# A minibinder on the helical face of KdsC

The starting design was a 70-residue helical minibinder set against 3-deoxy-D-manno-octulosonate 8-phosphate phosphatase KdsC, from Pseudomonadota. All structures and effects on binding described here were computed rather than measured.

Target sequence: MTTAQNRAAHIRLLVLDVDGVLTDGRIYYGNNGEELKAFNIKDGLGIKLLQGAGVSVAIITGRQSEIVARRARELGITEVIQGREDKRQALLELCQGSELTVQDCAYMGDDLPDLGAIIAAGLGMTVADGSAAVREAADWVSSLNGGCGAVREACEFILSARDEWSSVAAGYAL

Starting design: SREAFKALIKRPMALLDNGVPAQRVLDLHNRDVRELGERPGYVFSDASLEIIEILRADFAATAEEEARRQ

Modelled complex:
């Protein structure tokens, strides 16, 4: 097993940034003050499968958005921290409140605000189109871009490292 | 190796998170960078050097803040 696989086998919480991770990082504005976010449906199933295997999922985002709150409710994500650009500190606080250590956590981000959290986490994760610094620092880099299935890929990686992917996927053939 | 670099950047972060004074973390980071860079055949990539300097700057700033609180 690789070092990333060994770390992934021990993960109890996956913590996700939103923009550039669950989305492709684009910001959509309308002329009447509208904002939109586009999520990937395959990421949604990946998250549900991971939760079904007993790995919790949380969100830490620097922005504030009801769109994010709605998506989290749809996916059963109860720990949603918004308005926090200090990602590493927010991760440490989340771990303390959950009686976890940062070594029990995977953190997935895409840019410099995520760098400290990616380094500190038990498994640092990033997307294929993440910045050069976070790709260098991460333990694992997706082959897919943010918003394009990278989170699904991360969920499959964690499940596989725990020897749980085959059993989870098997229920769908029939 | 990439594993040695990743261990190099994770160690000082873990020490800081466990309450080790930032000046000590900075000194250890500088020592670890020197030791890895002195290994025969080892060359830091440009991206690795950028991370090393980001961490160095952040630890130094934190150490200065901690000293002001003393």
């Amino acid at each position: 097993m690789t070092t990333a696989q060994n770390r992934a086998a021990h993960i109890r919480l996956l913590v996700l940034d939103v923009d550039g991770v669950l989305t492709d990082g684009r910001i959509y504005y309308g002329n009447n003050g509208e904002e939109l976010k586009a999520f990937n449906i395959k990421d949604g199933l990946g998250i549900k499968l991971l939760q079904g295997a007993g790995v919790s999922v949380a969100i830490i985002t620097g922005r504030q958005s009801e769109i994010v709150a709605r998506r989290a409710r749809e996916l059963g994500i109860t720990e949603v921290i918004q308005g926090r650009e200090d990602k590493r500190q927010a991760l440490l606080e989340l771990c303390q409140g959950s009686e976890l250590t940062v070594q029990d956590c995977a953190y997935m981000g895409d840019d410099l605000p995520d760098l400290g959290a990616i380094i500190a986490a038990g498994l640092g994760m990033t997307v294929a189109d993440g910045s050069a610094a976070v790709r260098e620092a991460a333990d694992w880099v997706s082959s897919l871009n943010g918003g394009c299935g990278a989170v699904r890929e991360a969920c499959e990686f964690i499940l596989s490292a725990r020897d749980e992917w085959s059993s989870v996927a098997a229920g769908y053939a029939l | 190796s990439r594993e040695a670099f990743k261990a190099l950047i994770k160690r000082p972060m873990a020490l800081l998170d466990n309450g080790v004074p930032a000046q000590r973390v900075l000194d250890l980071h500088n020592r670890d960078v020197r030791e890895l860079g002195e290994r025969p055949g080892y060359v830091f990539s440009d991206a690795s050097l950028e991370i090393i300097e980001i961490l160095r700057a952040d630890f130094a700033a934190t150490a200065e803040e901690e000293a002001r609180r003393q």

The binder lay on a mostly helical surface, using its first and third helices. Binder Ile9, Met13, Ile51, Ile54 and Leu55 covered a nonpolar patch formed by target Leu115, Ile119, Ala120, Ala133 and Ala137. Around it, binder Asp17 paired with target Arg88 and binder Lys10 with target Asp139, while target Glu136 was met by the binder's Phe5, Ser45, Ala47, Ser48 and Ile51.

Each round applied mutations to the template, meaning the best design so far, and was compared with it. All mutations were in the binder.

## The nonpolar patch and target Arg88

Round 1 combined I9H and L55M, and the variant ranked far worse. In the template, Ile9 on helix 1 and Leu55 on helix 3 both rested on target Ile119, with Ile9 also reaching Ala137. The variant could not be placed reliably on the target. A polar imidazole may have suited this greasy surface poorly, but the flexible methionine could also have contributed.

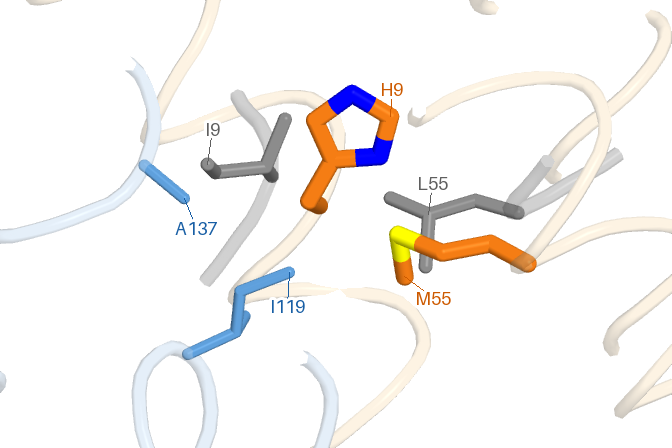
I9H and L55M beside target Ile119 and Ala137, with old side chains in gray, new ones in orange and target residues in blue. The close-ups each come from a single predicted structure, whose polar contacts are dashed; the text follows the consensus of the predictions, so the two can differ.

Round 2 tested D17N, which was predicted to boost binding. Asp17, on helix 1, had formed a salt bridge with target Arg88 and leaned on Leu92. Asparagine kept the Leu92 contact and met Arg88 through a hydrogen bond. Elsewhere, hydrogen bonds from binder Glu3 to target Thr3 and from binder Lys10 to the target Ala121 backbone disappeared. The contacts alone did not explain the gain, though a neutral amide may be cheaper than a carboxylate to bury partly beside a leucine. This variant became the template.

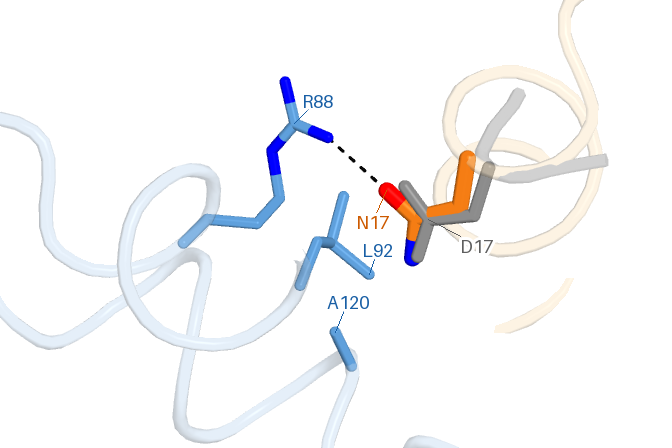
D17N with target Arg88, Leu92 and Ala120.

## Around target Glu136 and Asp139

With R2K and S48G in round 3, the ranking was essentially unchanged. Arg2, at the start of helix 1, had made a salt bridge to target Glu136 in the template, whereas lysine found no lasting partner. Glycine on helix 3 gave up the Ser48 hydrogen bond and only grazed Glu136. Neither interaction seemed essential here, and the template stayed.

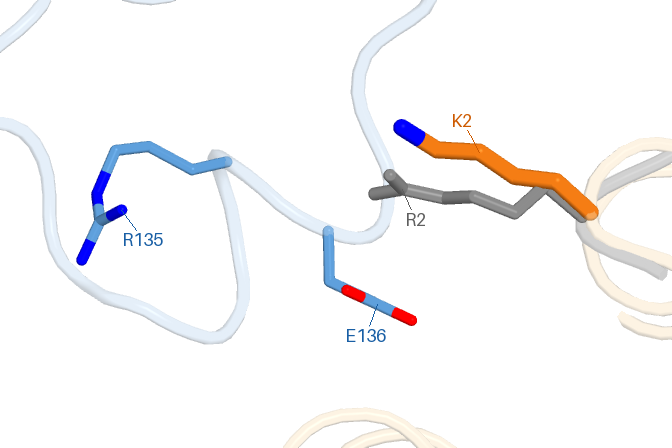
R2K near target Arg135 and Glu136.

Round 4 paired K6L with K10R on helix 1 and left predicted binding about where it was. Leu6 traded the lysine's hydrogen bond to the target Ala138 backbone for packing on Ala137. Arg10 preserved the salt bridge to target Asp139 and lay against the similarly charged Arg7, but lost the hydrogen bond to the Ile119 backbone. Binder Arg2 and Glu3 gained hydrogen bonds to the target's Glu136 backbone and Thr3, respectively. These exchanges may have balanced out, and neither mutation was kept.

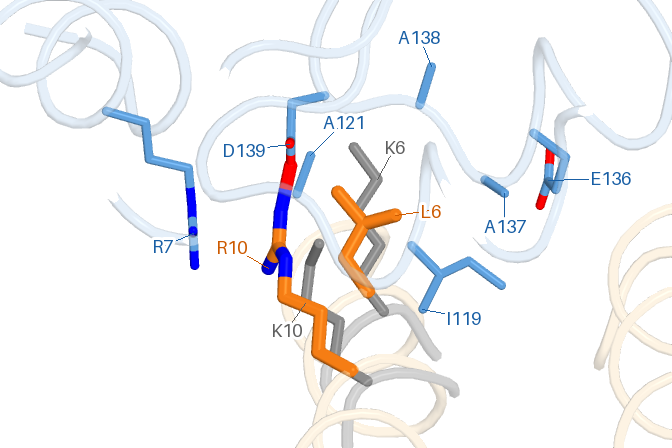
K10R and K6L among target Arg7, Ile119, Ala121 and Glu136 through Asp139.

S45R, in round 5, was predicted to diminish binding sharply. Ser45, in the loop before helix 3, had hydrogen-bonded to target Glu136. Arginine might seem a natural partner for glutamate, yet the variant had no dependable binding position. Its bulk may not have fitted, or the loop may have relied on serine for its shape.

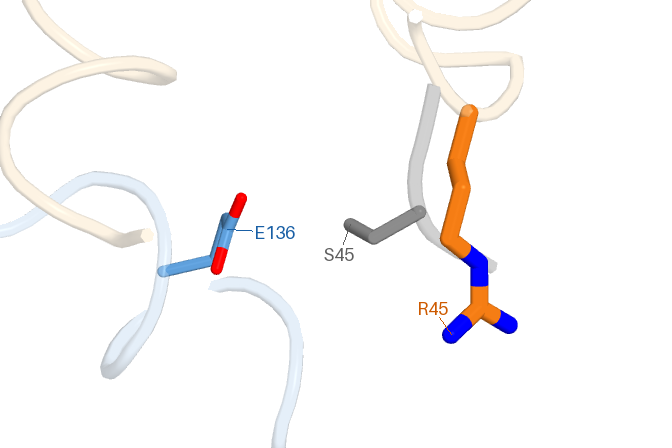
S45R near target Glu136, with the variant laid onto the template's pose.

Round 6 introduced A47S, and the design ranked about level with the template. Ala47, on helix 3, had touched target Ala132 and Glu136, while serine retained only the Glu136 contact. A small polar side chain appeared acceptable here, but the mutation was not adopted.

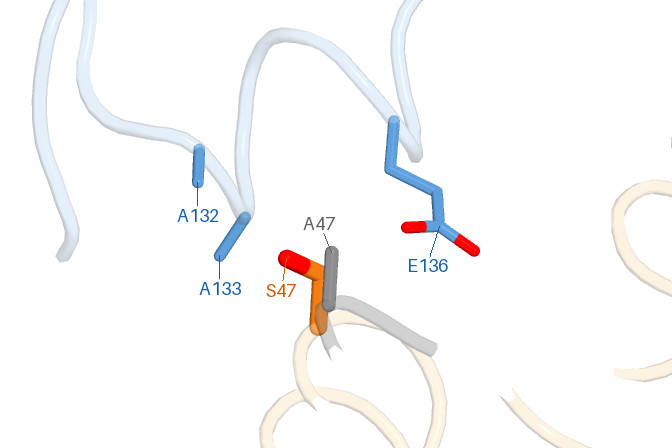
A47S facing target Ala132, Ala133 and Glu136.

## Helix 3 and its neighbors

The round 7 variant, carrying E3S and I51L, was expected to be a weaker binder. Glu3 on helix 1 had only brushed target Thr3, and serine made no persistent contact. Ile51 had nestled among target Leu115, Ala133, Glu136 and Ala137, and leucine no longer reached Ala133. Binder Ser45 also lost its hydrogen bond to Glu136, although binder Arg2 and Lys6 gained polar contacts. Altered branching at position 51 was a plausible cause, but the two mutations were not separated.

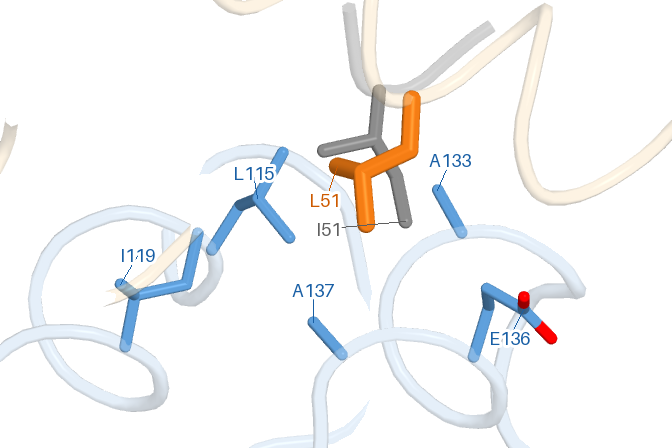
I51L among target Leu115, Ile119, Ala133, Glu136 and Ala137.

Round 8 brought S48Q and D58L, both on helix 3, and the pair ranked better. Gln48 hydrogen-bonded to target Glu136 as serine had, and its longer side chain also packed against that residue. Asp58 had lacked a regular target partner, while Leu58 just reached Arg88. Binder Arg2 gained a hydrogen bond to the Glu136 backbone, and binder Ser45 lost its bond to that residue. Fuller coverage of Glu136 or removal of a charge near the nonpolar patch could have helped, so neither mutation could be credited alone. Both joined D17N in the new template.

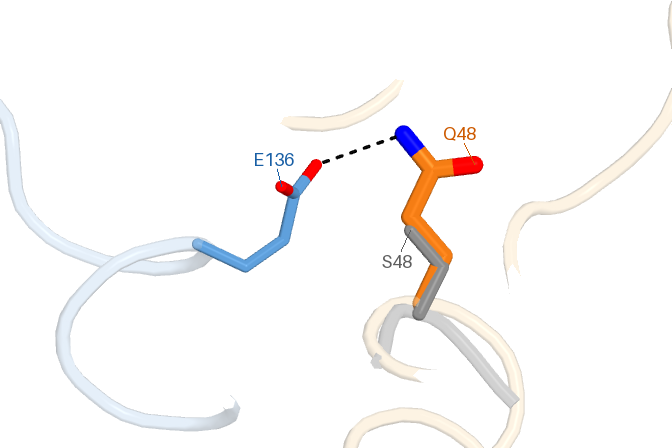
S48Q beside target Glu136.

## Helix 1 and the surface beneath it

L15Q made no appreciable difference to predicted binding in round 9. Neither leucine nor glutamine engaged the target, which probably explained the tolerance. Binder Arg2 lost its hydrogen bonds to the backbone of target Arg135 and Glu136 without evident cost. Leu15 was retained.

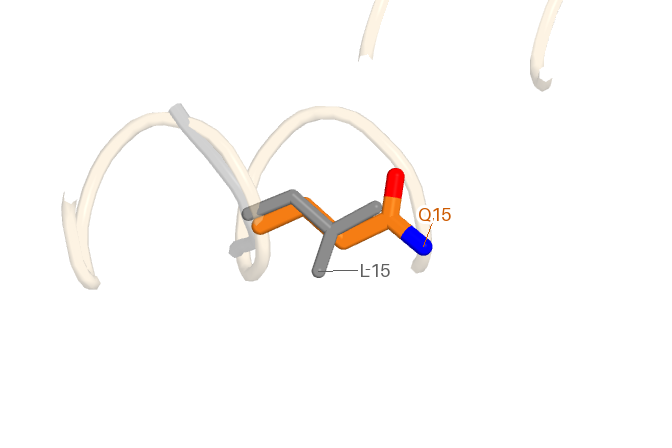
L15Q, with no target residue close enough to be drawn.

In round 10, K10V gave what was expected to be a weaker binder. Lys10 had formed a salt bridge with target Asp139 and a hydrogen bond to the Ile119 backbone. Valine could supply neither and scarcely touched Ile119, while binder Lys6 shifted its backbone hydrogen bond from target Ala138 to Ala137. Taken with the tolerance of arginine in round 4, this suggested that a long, positive side chain was worth having despite the nearby target Arg7.

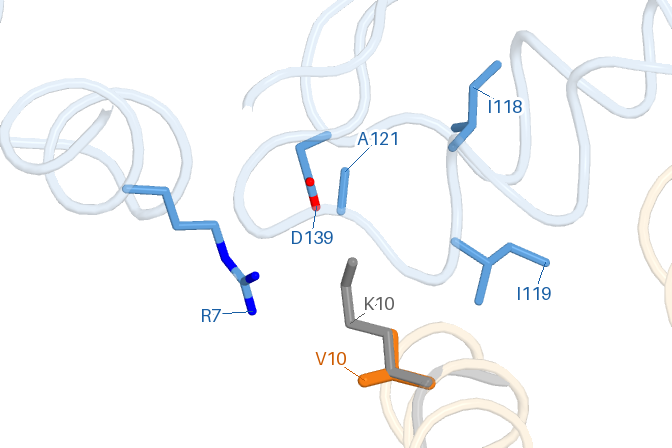
K10V with target Arg7, Ile118, Ile119, Ala121 and Asp139.

Round 11 joined L16R to I51M and ranked much worse. Leu16 had sat at the fringe of target Arg88, and Ile51 on helix 3 had covered target Ala133, Glu136 and Ala137. No trustworthy complex emerged for the variant. Arg16 may have been repelled by Arg88, or methionine may have fitted less snugly than isoleucine, as was suspected for leucine in round 7.

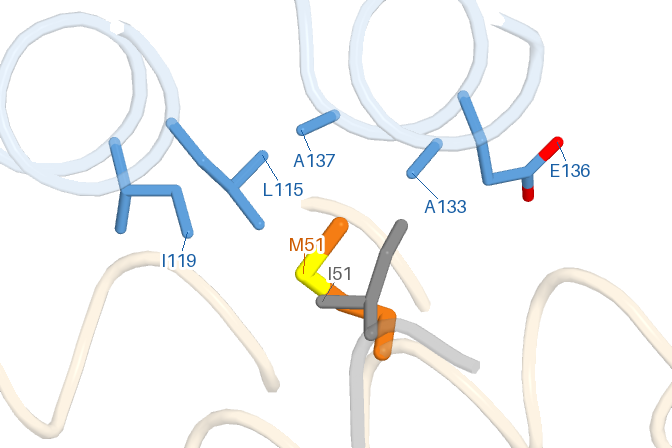
I51M among target Leu115, Ile119, Ala133, Glu136 and Ala137.

Round 12 tried K6L with L8V, and the ranking held roughly steady. In this template Lys6 already lay against target Ala137, so leucine preserved that packing and gave up the hydrogen bond to the Ala138 backbone. Binder Lys10 also lost its bond to the target Ile119 backbone. Position 8 stayed clear of the target with either side chain. The template was unchanged.

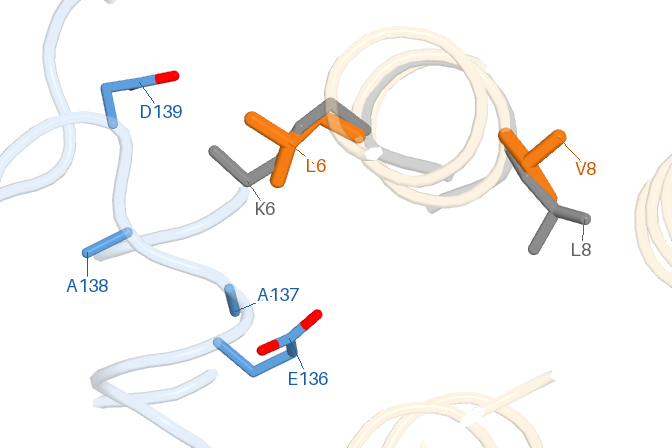
K6L and L8V, with target Glu136 through Asp139.

For K6L with R11E in round 13, predicted binding was again similar to the template's. Leu6 sat on target Ala137, the same backbone hydrogen bonds were lost, and binder Glu3 gained one to target Thr3. Neither Arg11 nor Glu11 held a target contact, which likely made the charge reversal tolerable. The pair was not carried forward.

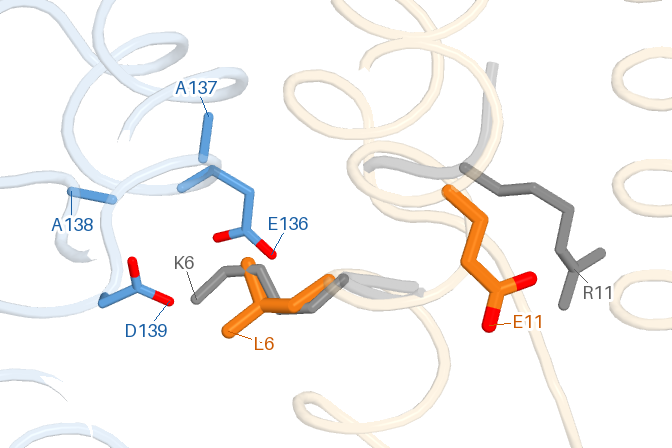
K6L and R11E, with target Glu136 through Asp139.

Round 14 put K6L together with A14S and ranked neither better nor worse. The contacts shifted as in round 13, and position 14 had no stable target partner as alanine or serine. The recurring pattern suggested that the backbone hydrogen bonds from binder Lys6 and Lys10 were dispensable. The template stood.

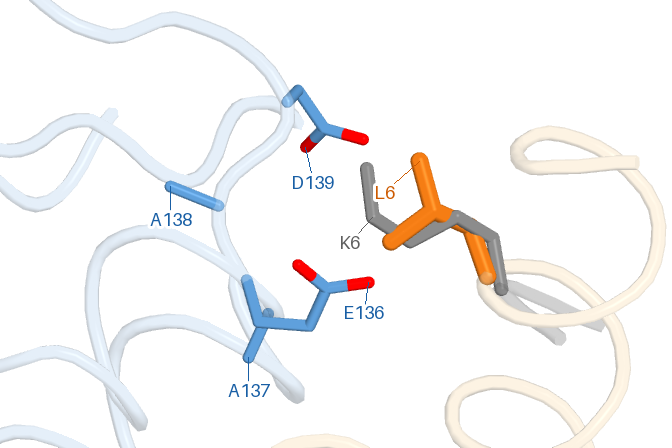
K6L beside target Glu136 through Asp139.

The combination of K6L and M13S in round 15 was predicted to diminish binding greatly. Met13 had spread across target Arg88, Ile119 and Ala120, all of which the short serine only skimmed. Leu6 again packed on target Ala137, with the familiar loss of backbone hydrogen bonds. Because K6L had been tolerated in its other pairings, lost nonpolar bulk at position 13 was the likelier cause, although M13S was not tested alone.

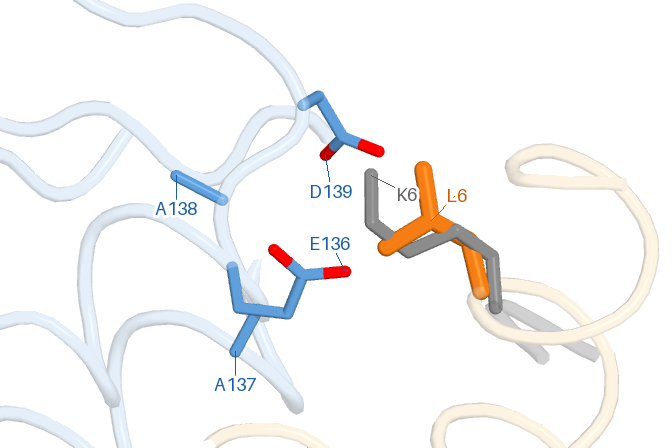
K6L with target Glu136, Ala137, Ala138 and Asp139.

E3D and N17F made up round 16, and the variant was expected to be a much weaker binder. Asp3 lost the glutamate's faint contact with target Thr3. Phe17 packed against target Arg88, Leu92, Val102 and Ala120, a wider footprint than asparagine's, but could not hydrogen-bond to Arg88. Binder Arg2 also lost its bond to the target Arg135 backbone. Given the marginal role of position 3, the ring may have crowded a site better suited to a small polar group.

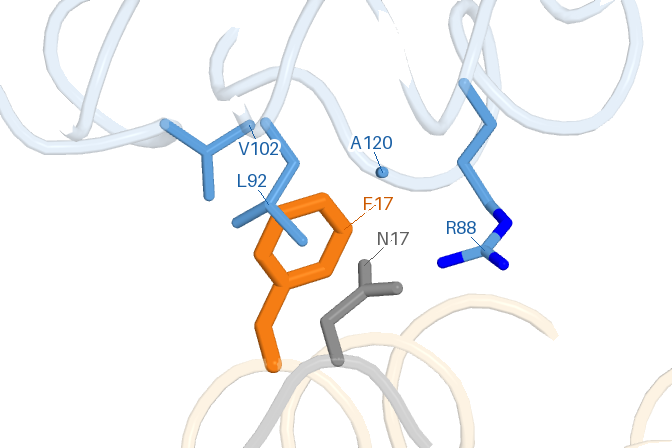
N17F against target Arg88, Leu92, Val102 and Ala120.

Round 17, with I9T and L16M, ranked worse. Ile9 had spanned target Ile119 and Ala137, but the smaller, more polar threonine reached only Ile119. Met16 grazed target Arg88 just as leucine had. Thinner nonpolar packing at position 9 was a reasonable inference, consistent with round 1, though a contribution from L16M could not be excluded.

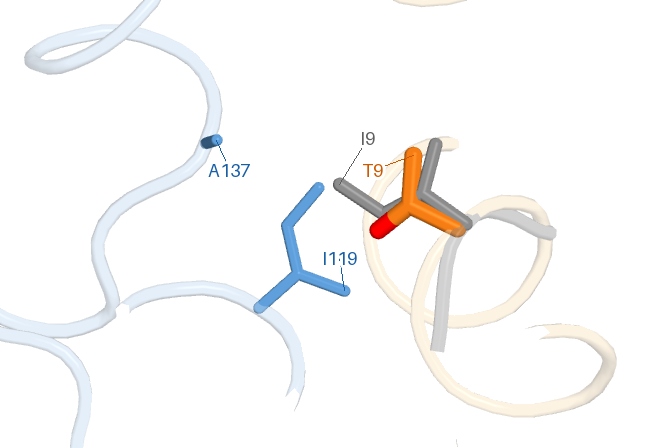
I9T beside target Ile119 and Ala137.

## The interface as a whole

The best design was the round 8 template, carrying D17N, S48Q and D58L. It ranked better than the starting design, and its interface was modelled with confidence.

Final design: SREAFKALIKRPMALLNNGVPAQRVLDLHNRDVRELGERPGYVFSDAQLEIIEILRALFAATAEEEARRQ

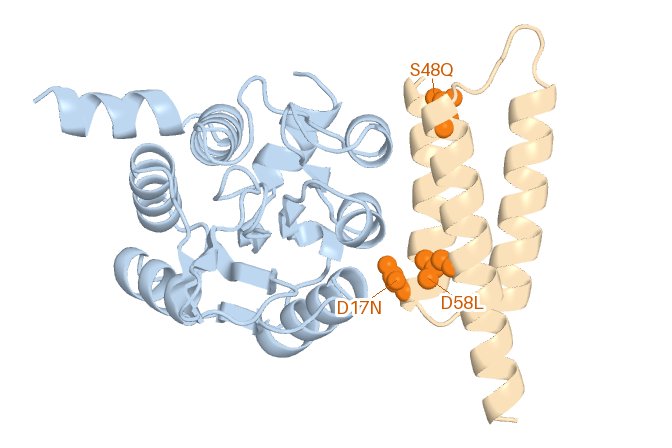
The whole final complex, with the target in pale blue, the binder in pale orange and side chains that differ from the start as orange spheres.

The predictions favored a well-fitted nonpolar center over target Leu115, Ile119, Ala120, Ala133 and Ala137. On the binder, that meant isoleucine at 9 and 51 and methionine at 13, supported by Ile54 and Leu55, although the evidence came from paired mutations and Ile54 was never varied. At the rim, they favored a small neutral amide at 17 for target Arg88 and a long positive side chain at 10 for target Asp139. Target Glu136 was well served by binder Phe5, Ser45, a small residue at 47 and Gln48, the last introduced together with Leu58.

Binder positions 2, 6, 8, 11, 14 and 15 tolerated the substitutions tried. The predictions argued against arginine at 45 and valine at 10 and, less directly, against polar or smaller residues at 9 and 13, a reshaped side chain at 51, an aromatic ring at 17 and a positive charge at 16 beside target Arg88.